Nanobody variants against an archaeal DUF424 protein

The target was a DUF424 domain-containing protein from Archaea. Its site spanned several strands and the helices and loops beside them, mixing nonpolar side chains with polar groups and exposed backbone.

Target sequence: MISIRIYQRGNDLLLGACDEKLLGKKFEDGKFQIDVRREFYDGERITPEALKKLLEDATIANLVGKDTIKCAIEAGFVDPECIIKIKGVPHAQMVRMLQ

Starting nanobody: QVQLQESGGGLVQAGGSLRLSCTTSGFISSIYAISWFRQAPGEEREFVGAIEYAMSKTYYADSVKGRFTISRDNAKNTFYLQMNSLKTEDTAVYYCAAFVLFPGYWPDPELEYYWGQGTQVTVSS

This is the structural model for those sequences.
């Protein structure tokens, strides 16, 4: 399952999504870190298919974990070559440039 | 926690070319886009172009379309601004800026830019 929190601010729709099993964990590798803070990522549990639909509307997304990132790649929102991995945990950021 | 350093500026004759570099360090996993801006003396800072991180899609101001190209080296965390067919009106200090959002600071409503120190580009006639 994927854990997601959804934030709306004006015209921005921000998704904080991660693999449920990663909630509350921190991964560090020198100058890189992923902190899967519950206050940012711990929310509704959704299916991969539901995530793909939400990404179509998102203006900003912060994505952590193999299952979460696989969805974003399959939906065409993240280039696999632009993924950062820390201790084997993939992370990607998406923003839609509106200007 | 995100540092940007520009390089590659200098003096060039009109019609010439320069390539600027923007090297990123620190918490680069929080970067969503890299933008280039420029500022001539007495003027407001002007958007030049941007590259978004997830798909490397590029965007350009109308004044530079077809002449400037943004690219990246994923292995070096470095972004480039290739400037061709330079004009005297391109003379400015050029800045790279990172659009950053740190997870866990939500619901902070402000999008943040981290700025480099700038590099001077002078185009002589």
């Amino acid at each position: 399952m994927i854990s997601i929190r959804i934030y709306q601010r004006g015209n921005d729709l921000l998704l904080g999504a991660c693999d449920e099993k990663l909630l509350g964990k921190k991964f560090e590798d020198g100058k890189f870190q992923i902190d899967v803070r519950r206050e940012f990522y711990d929310g509704e549990r959704i299916t991969p298919e539901a995530l793909k639909k939400l990404l179509e509307d998102a203006t900003i997304a912060n994505l952590v974990g193999k299952d979460t990132i696989k969805c974003a790649i399959e939906a065409g929102f993240v280039d696999p070559e632009c993924i950062i991995k820390i201790k084997g945990v993939p992370h990607a950021q998406m923003v839609r440039m509106l200007q | 926690q995100v540092q940007l350093q520009e390089s590659g500026g200098g003096l060039v004759q009109a019609g010439g070319s320069l390539r600027l570099s923007c090297t990123t360090s620190g918490f680069i996993s929080s970067i969503y886009a890299i933008s280039w801006f420029r500022q001539a003396p007495g003027e407001e800072r002007e958007f030049v172009g941007a590259i978004e991180y997830a798909m490397s899609k590029t965007y350009y101001a109308d004044s530079v379309k077809g002449r400037f190209t943004i690219s990246r080296d994923n292995a070096k965390n470095t972004f480039y601004l290739q400037m061709n067919s330079l004009k005297t009106e391109d003379t400015a200090v050029y800045y790279c800026a990172a659009f950053v959002l740190f997870p866990g600071y939500w619901p902070d409503p402000e999008l943040e830019y981290y700025w480099g120190q700038g590099t001077q580009v002078t185009v002589s006639s």

Every structure here was modelled, and every verdict on binding was a prediction drawn from those models rather than a measurement. Each trial was compared with the baseline, the best design up to that point. Residues are numbered sequentially along each chain, not by an antibody scheme.

Trial 1. I28V, S29T, Y59N and P103Q in the binder were predicted to leave binding about as it was. V28 kept the contact with target F32, while T29 traded a hydrogen bond to target Q33 for packing against F32 and I84. Q103 added a hydrogen bond to target Y41, but N59 only grazed target M97, where tyrosine had packed. Gains and losses may have cancelled, and the baseline stayed.

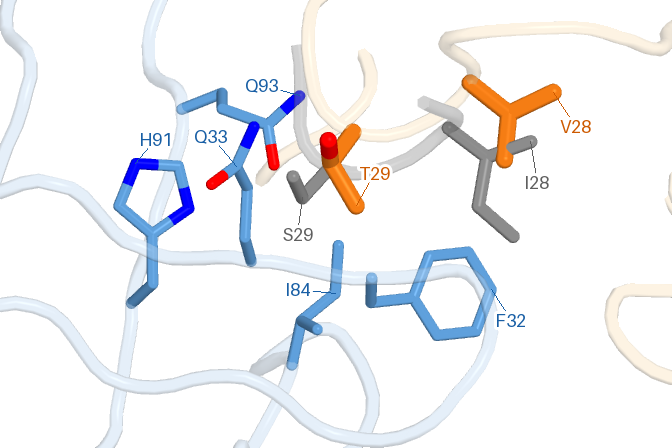
Binder S29T and I28V near target F32, Q33 and I84, with old side chains gray, new ones orange and target residues blue. Here and below, any dashes link polar atoms that lie close in one sampled model; the text counts only contacts that most of the models share.

Trial 2. The Y32L, F99K, Y105H and W106G substitutions enhanced predicted affinity. In CDR1, L32 still rested against target I60, Q93 and V95, without tyrosine's M94 contact or hydrogen bond to N62. In CDR3, K99 exchanged packing on target V95 for a salt bridge with D12, and H105 brushed target R37. G106 gave up tryptophan's contacts with target Y7, L14 and F40, but its backbone bonded to R37. Binder P109 settled onto L14 and F40, perhaps using the vacated room, and binder L111 reached I60. No single change could be credited, and all four entered the baseline.

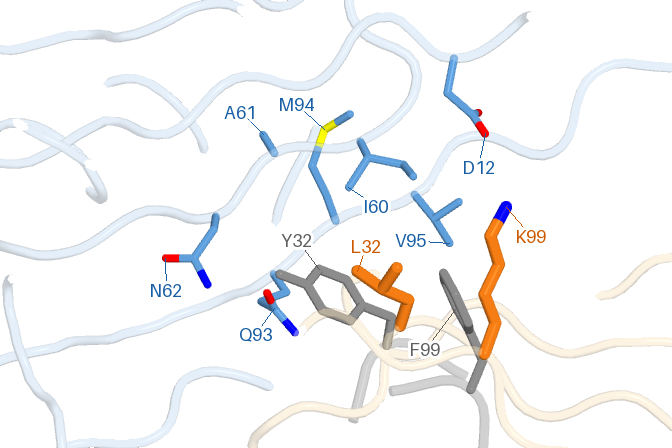
Binder Y32L and F99K with target D12, I60, N62, Q93 and V95.

Trial 3. Status of A33Y, E52W, A54K and S56F: predicted affinity fell far below the baseline. Beforehand, binder E52 had lain along target V95, R96 and M97, and binder A54 had paired backbones with target D79. The variant could not be placed reliably, so its contacts were unknown. Four larger side chains may have crowded this close approach, and none was kept.

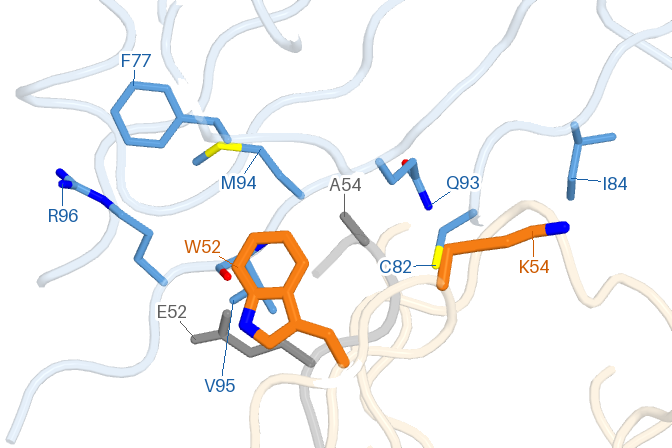
Binder A54K and E52W laid onto the baseline pose, near target M94, V95 and R96.

Trial 4. L101E in the binder's CDR3 was predicted to weaken binding. Leucine had packed against target L14 and Q93. Glutamate kept the L14 contact and hydrogen-bonded to target N62 and, through its backbone, to Q93. The new bonds probably did not repay the cost of stripping water from a charge beside a nonpolar surface. Leucine stayed.

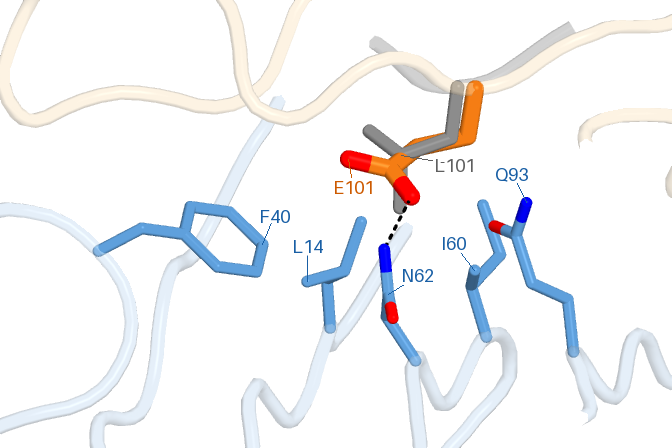
Binder L101E with target L14, N62 and Q93.

Trial 5. The M55R substitution raised computed affinity. In CDR2, methionine had lain against target F77, V78 and D79. Arginine kept the F77 contact and hydrogen-bonded to the backbone of target G76. Its long stem and hydrogen-donating tip plausibly suited a loop offering both a ring and a backbone carbonyl. R55 joined the baseline.

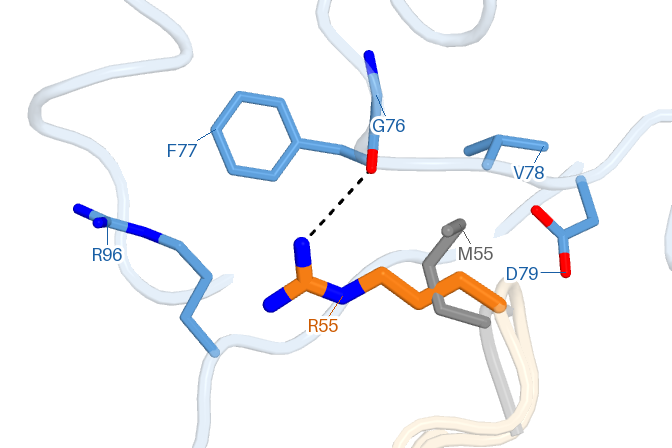
Binder M55R beside target G76, F77, V78 and D79.

Trial 6. Status of S35M, E52W, P103M and H105W: modelled affinity dropped sharply. In the baseline, E52 had bonded to the backbone of target M97, and P103 had engaged target R37 and F40, while S35 and H105 made only glancing contact. No trustworthy pose emerged, and the changes were dropped. E52W, shared with trial 3, was a suspect but was not isolated.

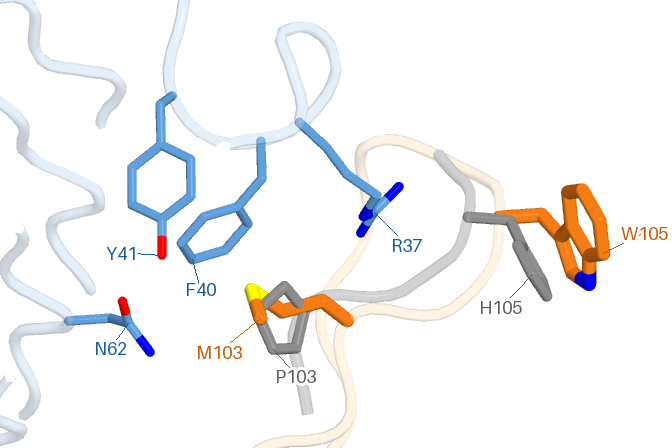
Binder P103M and H105W with target R37, F40 and Y41.

Trial 7. I31N in the binder's CDR1 was predicted to weaken binding greatly. Isoleucine had scarcely met target Q93, whereas asparagine packed against target V78 and D79 and bonded to the backbones of D79 and Q93. However, the pose shifted: binder L32 lost its packing on target I60 and Q93, and binder S30 lost its bond to Q93. The local gains apparently came at the expense of the wider fit, and I31 remained.

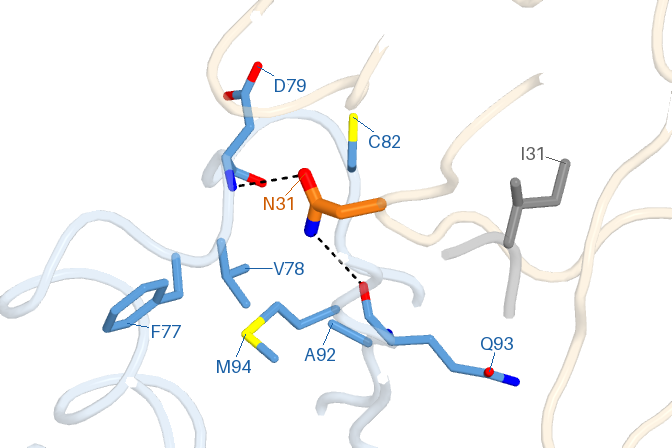
Binder I31N near target V78, D79 and Q93, with the old binder laid onto the new pose.

Trial 8. The H105R substitution was about neutral for predicted affinity. Histidine and arginine alike only skimmed target R37, suggesting that this CDR3 side chain contributed little. The baseline kept H105.

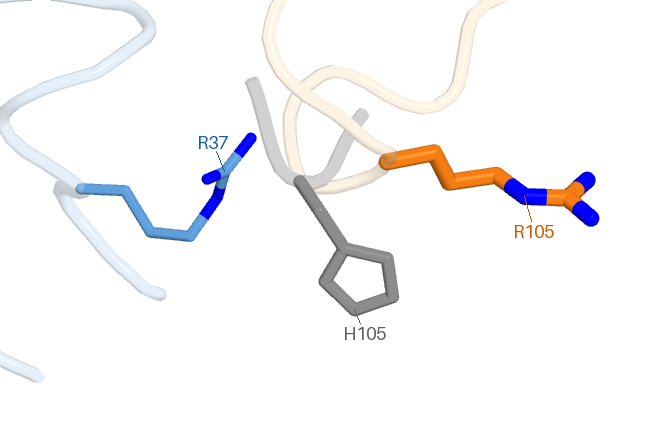
Binder H105R beside target R37.

Trial 9. Status of I28W, A50G, R55V and G106K: computed affinity diminished. W28 added contact with target I84, but G50 lost most of alanine's contact with target M97. V55 packed against target F77 and V78 without arginine's bond to G76. K106 found no steady partner, and binder P103 lost its backbone bond to target R37. Any of these losses could have mattered, and the baseline stood.

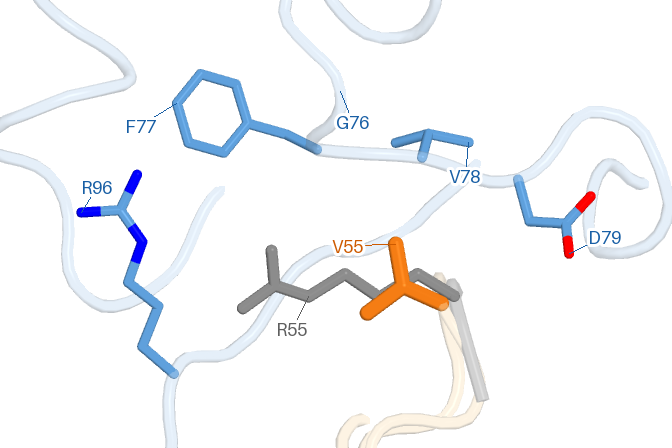
Binder R55V with target G76, F77 and V78.

Trial 10. E52G, R55K, L101I and H105D in the binder were predicted to weaken binding severely. Three established contacts were altered at once: binder E52 with target V95 and M97, binder R55 with target G76 and F77, and binder L101 with target L14 and Q93. Without a dependable pose for the variant, blame could not be apportioned. Nothing was carried forward.

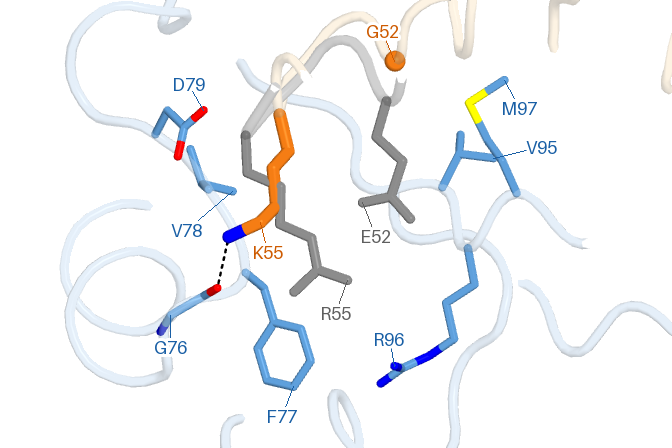
Binder R55K and E52G with target G76, F77, V95 and M97.

Trial 11. The K99F substitution enhanced modelled affinity. By now lysine made only marginal contact with target D12, whereas the restored phenylalanine packed against target I60. Binder S29 gained a backbone bond to target H91, while binder P103 and G104 lost theirs to target R37. A ring against a nonpolar strand residue seemed worth more than a loose charge pair. F99 entered the baseline.

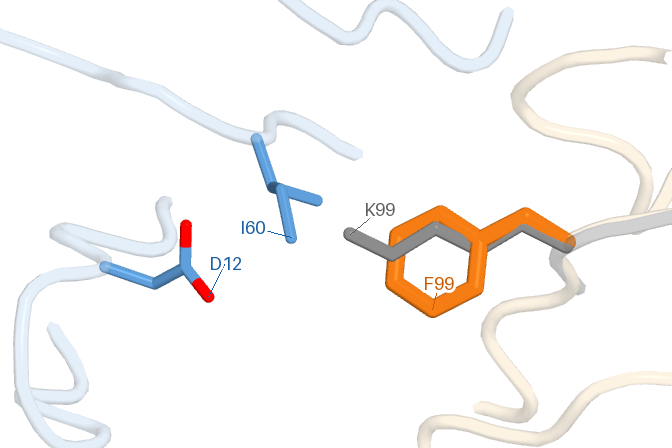
Binder K99F with target D12 and I60.

Trial 12. Status of S29T: predicted affinity was roughly retained. This CDR1 position swapped its backbone bond to target H91 for packing against target I84, plausibly through threonine's extra methyl group. Binder P103 and G104 regained their bonds to target R37. The trade appeared even, and S29 stayed.

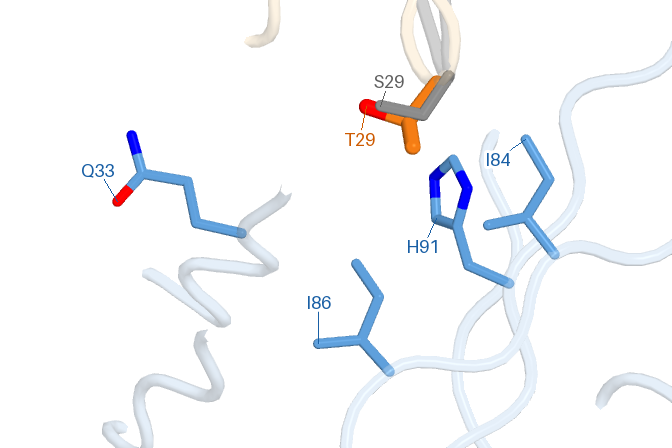
Binder S29T with target I84 and H91.

Trial 13. L111H in the binder's CDR3 was predicted to weaken binding by a wide margin. Leucine had rested on target I60, whereas histidine merely brushed target D12. The more polar ring probably left that hydrophobic patch less well covered. L111 was retained.

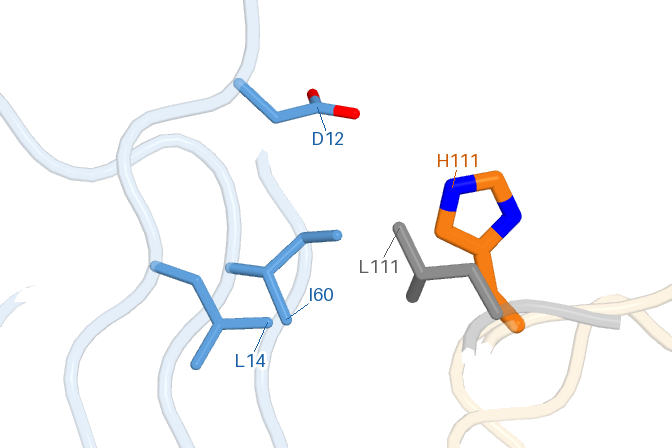
Binder L111H with target D12, L14 and I60.

Trial 14. The Y53W substitution made little difference to computed affinity. In CDR2, tyrosine had grazed target C82 and I84, and tryptophan grazed only C82, so neither ring seemed to bear much load. The bonds from binder P103 and G104 to target R37 returned without evident benefit, and Y53 stayed.

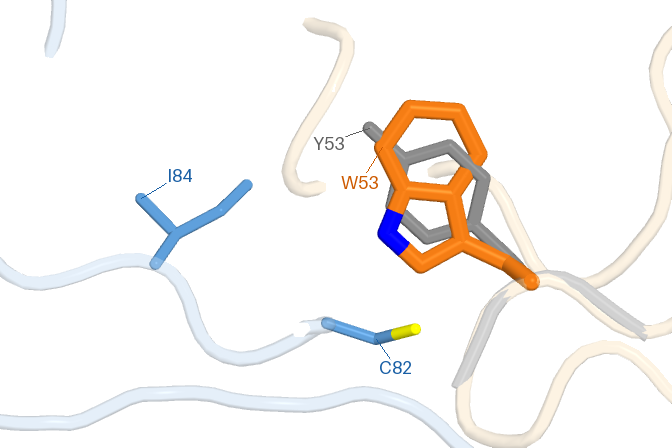
Binder Y53W near target C82 and I84.

Trial 15. Status of S30D: predicted affinity declined. The backbone bond from this CDR1 position to target Q93 survived, but binder framework residue N74 lost its bond to the backbone of target E81, while binder G104 gained one to target R37. The lost bond or the added charge may have been responsible. S30 was kept.

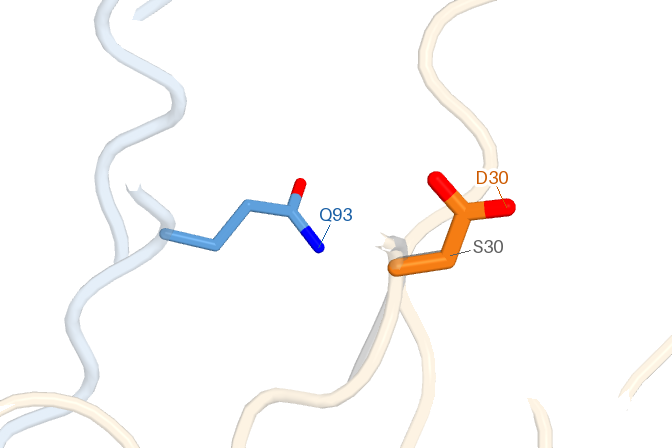
Binder S30D beside target Q93.

Trial 16. S30N, Y53W, P107S and L111I in the binder were predicted to weaken binding. N30 kept the backbone bond to target Q93, and W53 and S107 remained peripheral. I111 only skimmed target I60, where leucine had packed, and binder S29 lost its bond to target H91. Poorer cover of I60 would agree with trial 13, although that change was not isolated. The baseline held.

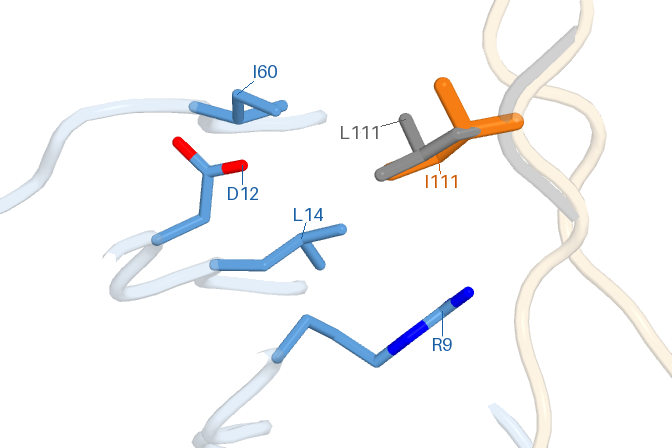
Binder L111I with target R9, L14 and I60.

The best design overall came from trial 11, and its predicted binding ranked far above the start. It carried Y32L, M55R, Y105H and W106G, with position 99 back to phenylalanine. Its interface was modelled with moderate confidence.

Final nanobody: QVQLQESGGGLVQAGGSLRLSCTTSGFISSILAISWFRQAPGEEREFVGAIEYARSKTYYADSVKGRFTISRDNAKNTFYLQMNSLKTEDTAVYYCAAFVLFPGHGPDPELEYYWGQGTQVTVSS

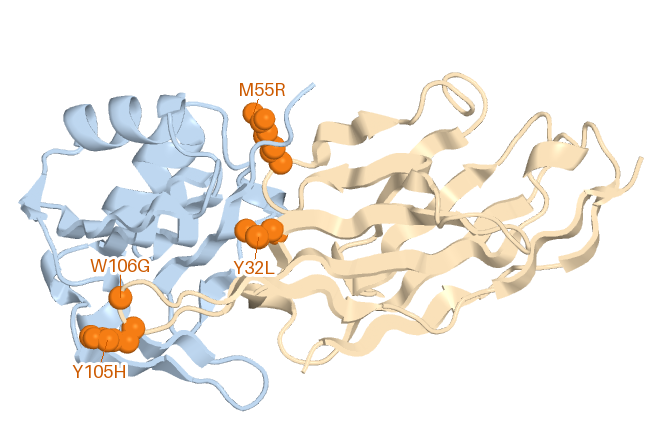
The whole final complex, with the target pale blue, the binder pale orange and side chains that differ from the start as orange spheres.

What did this target want from a binder? The predictions favored nonpolar cover of its strands: binder L32, F99 and L111 around target I60, and binder L101 and P109 on target L14. Along the target's loops, they favored binder R55 reaching the backbone of G76. The best design also kept binder E52 against target M97, a small binder A54 beside target D79, and binder serines 29 and 30 making backbone bonds to target H91 and Q93. Binder positions 29, 53 and 105 each tolerated a similar side chain.

The predictions disfavored the polar replacements tried at binder positions 31, 101 and 111, even where hydrogen bonds were added, as well as aspartate at 30. Every variant that replaced binder E52 fared far worse, though always alongside other changes. On the whole, the models rewarded a new polar contact only when the nonpolar packing on the strands was preserved.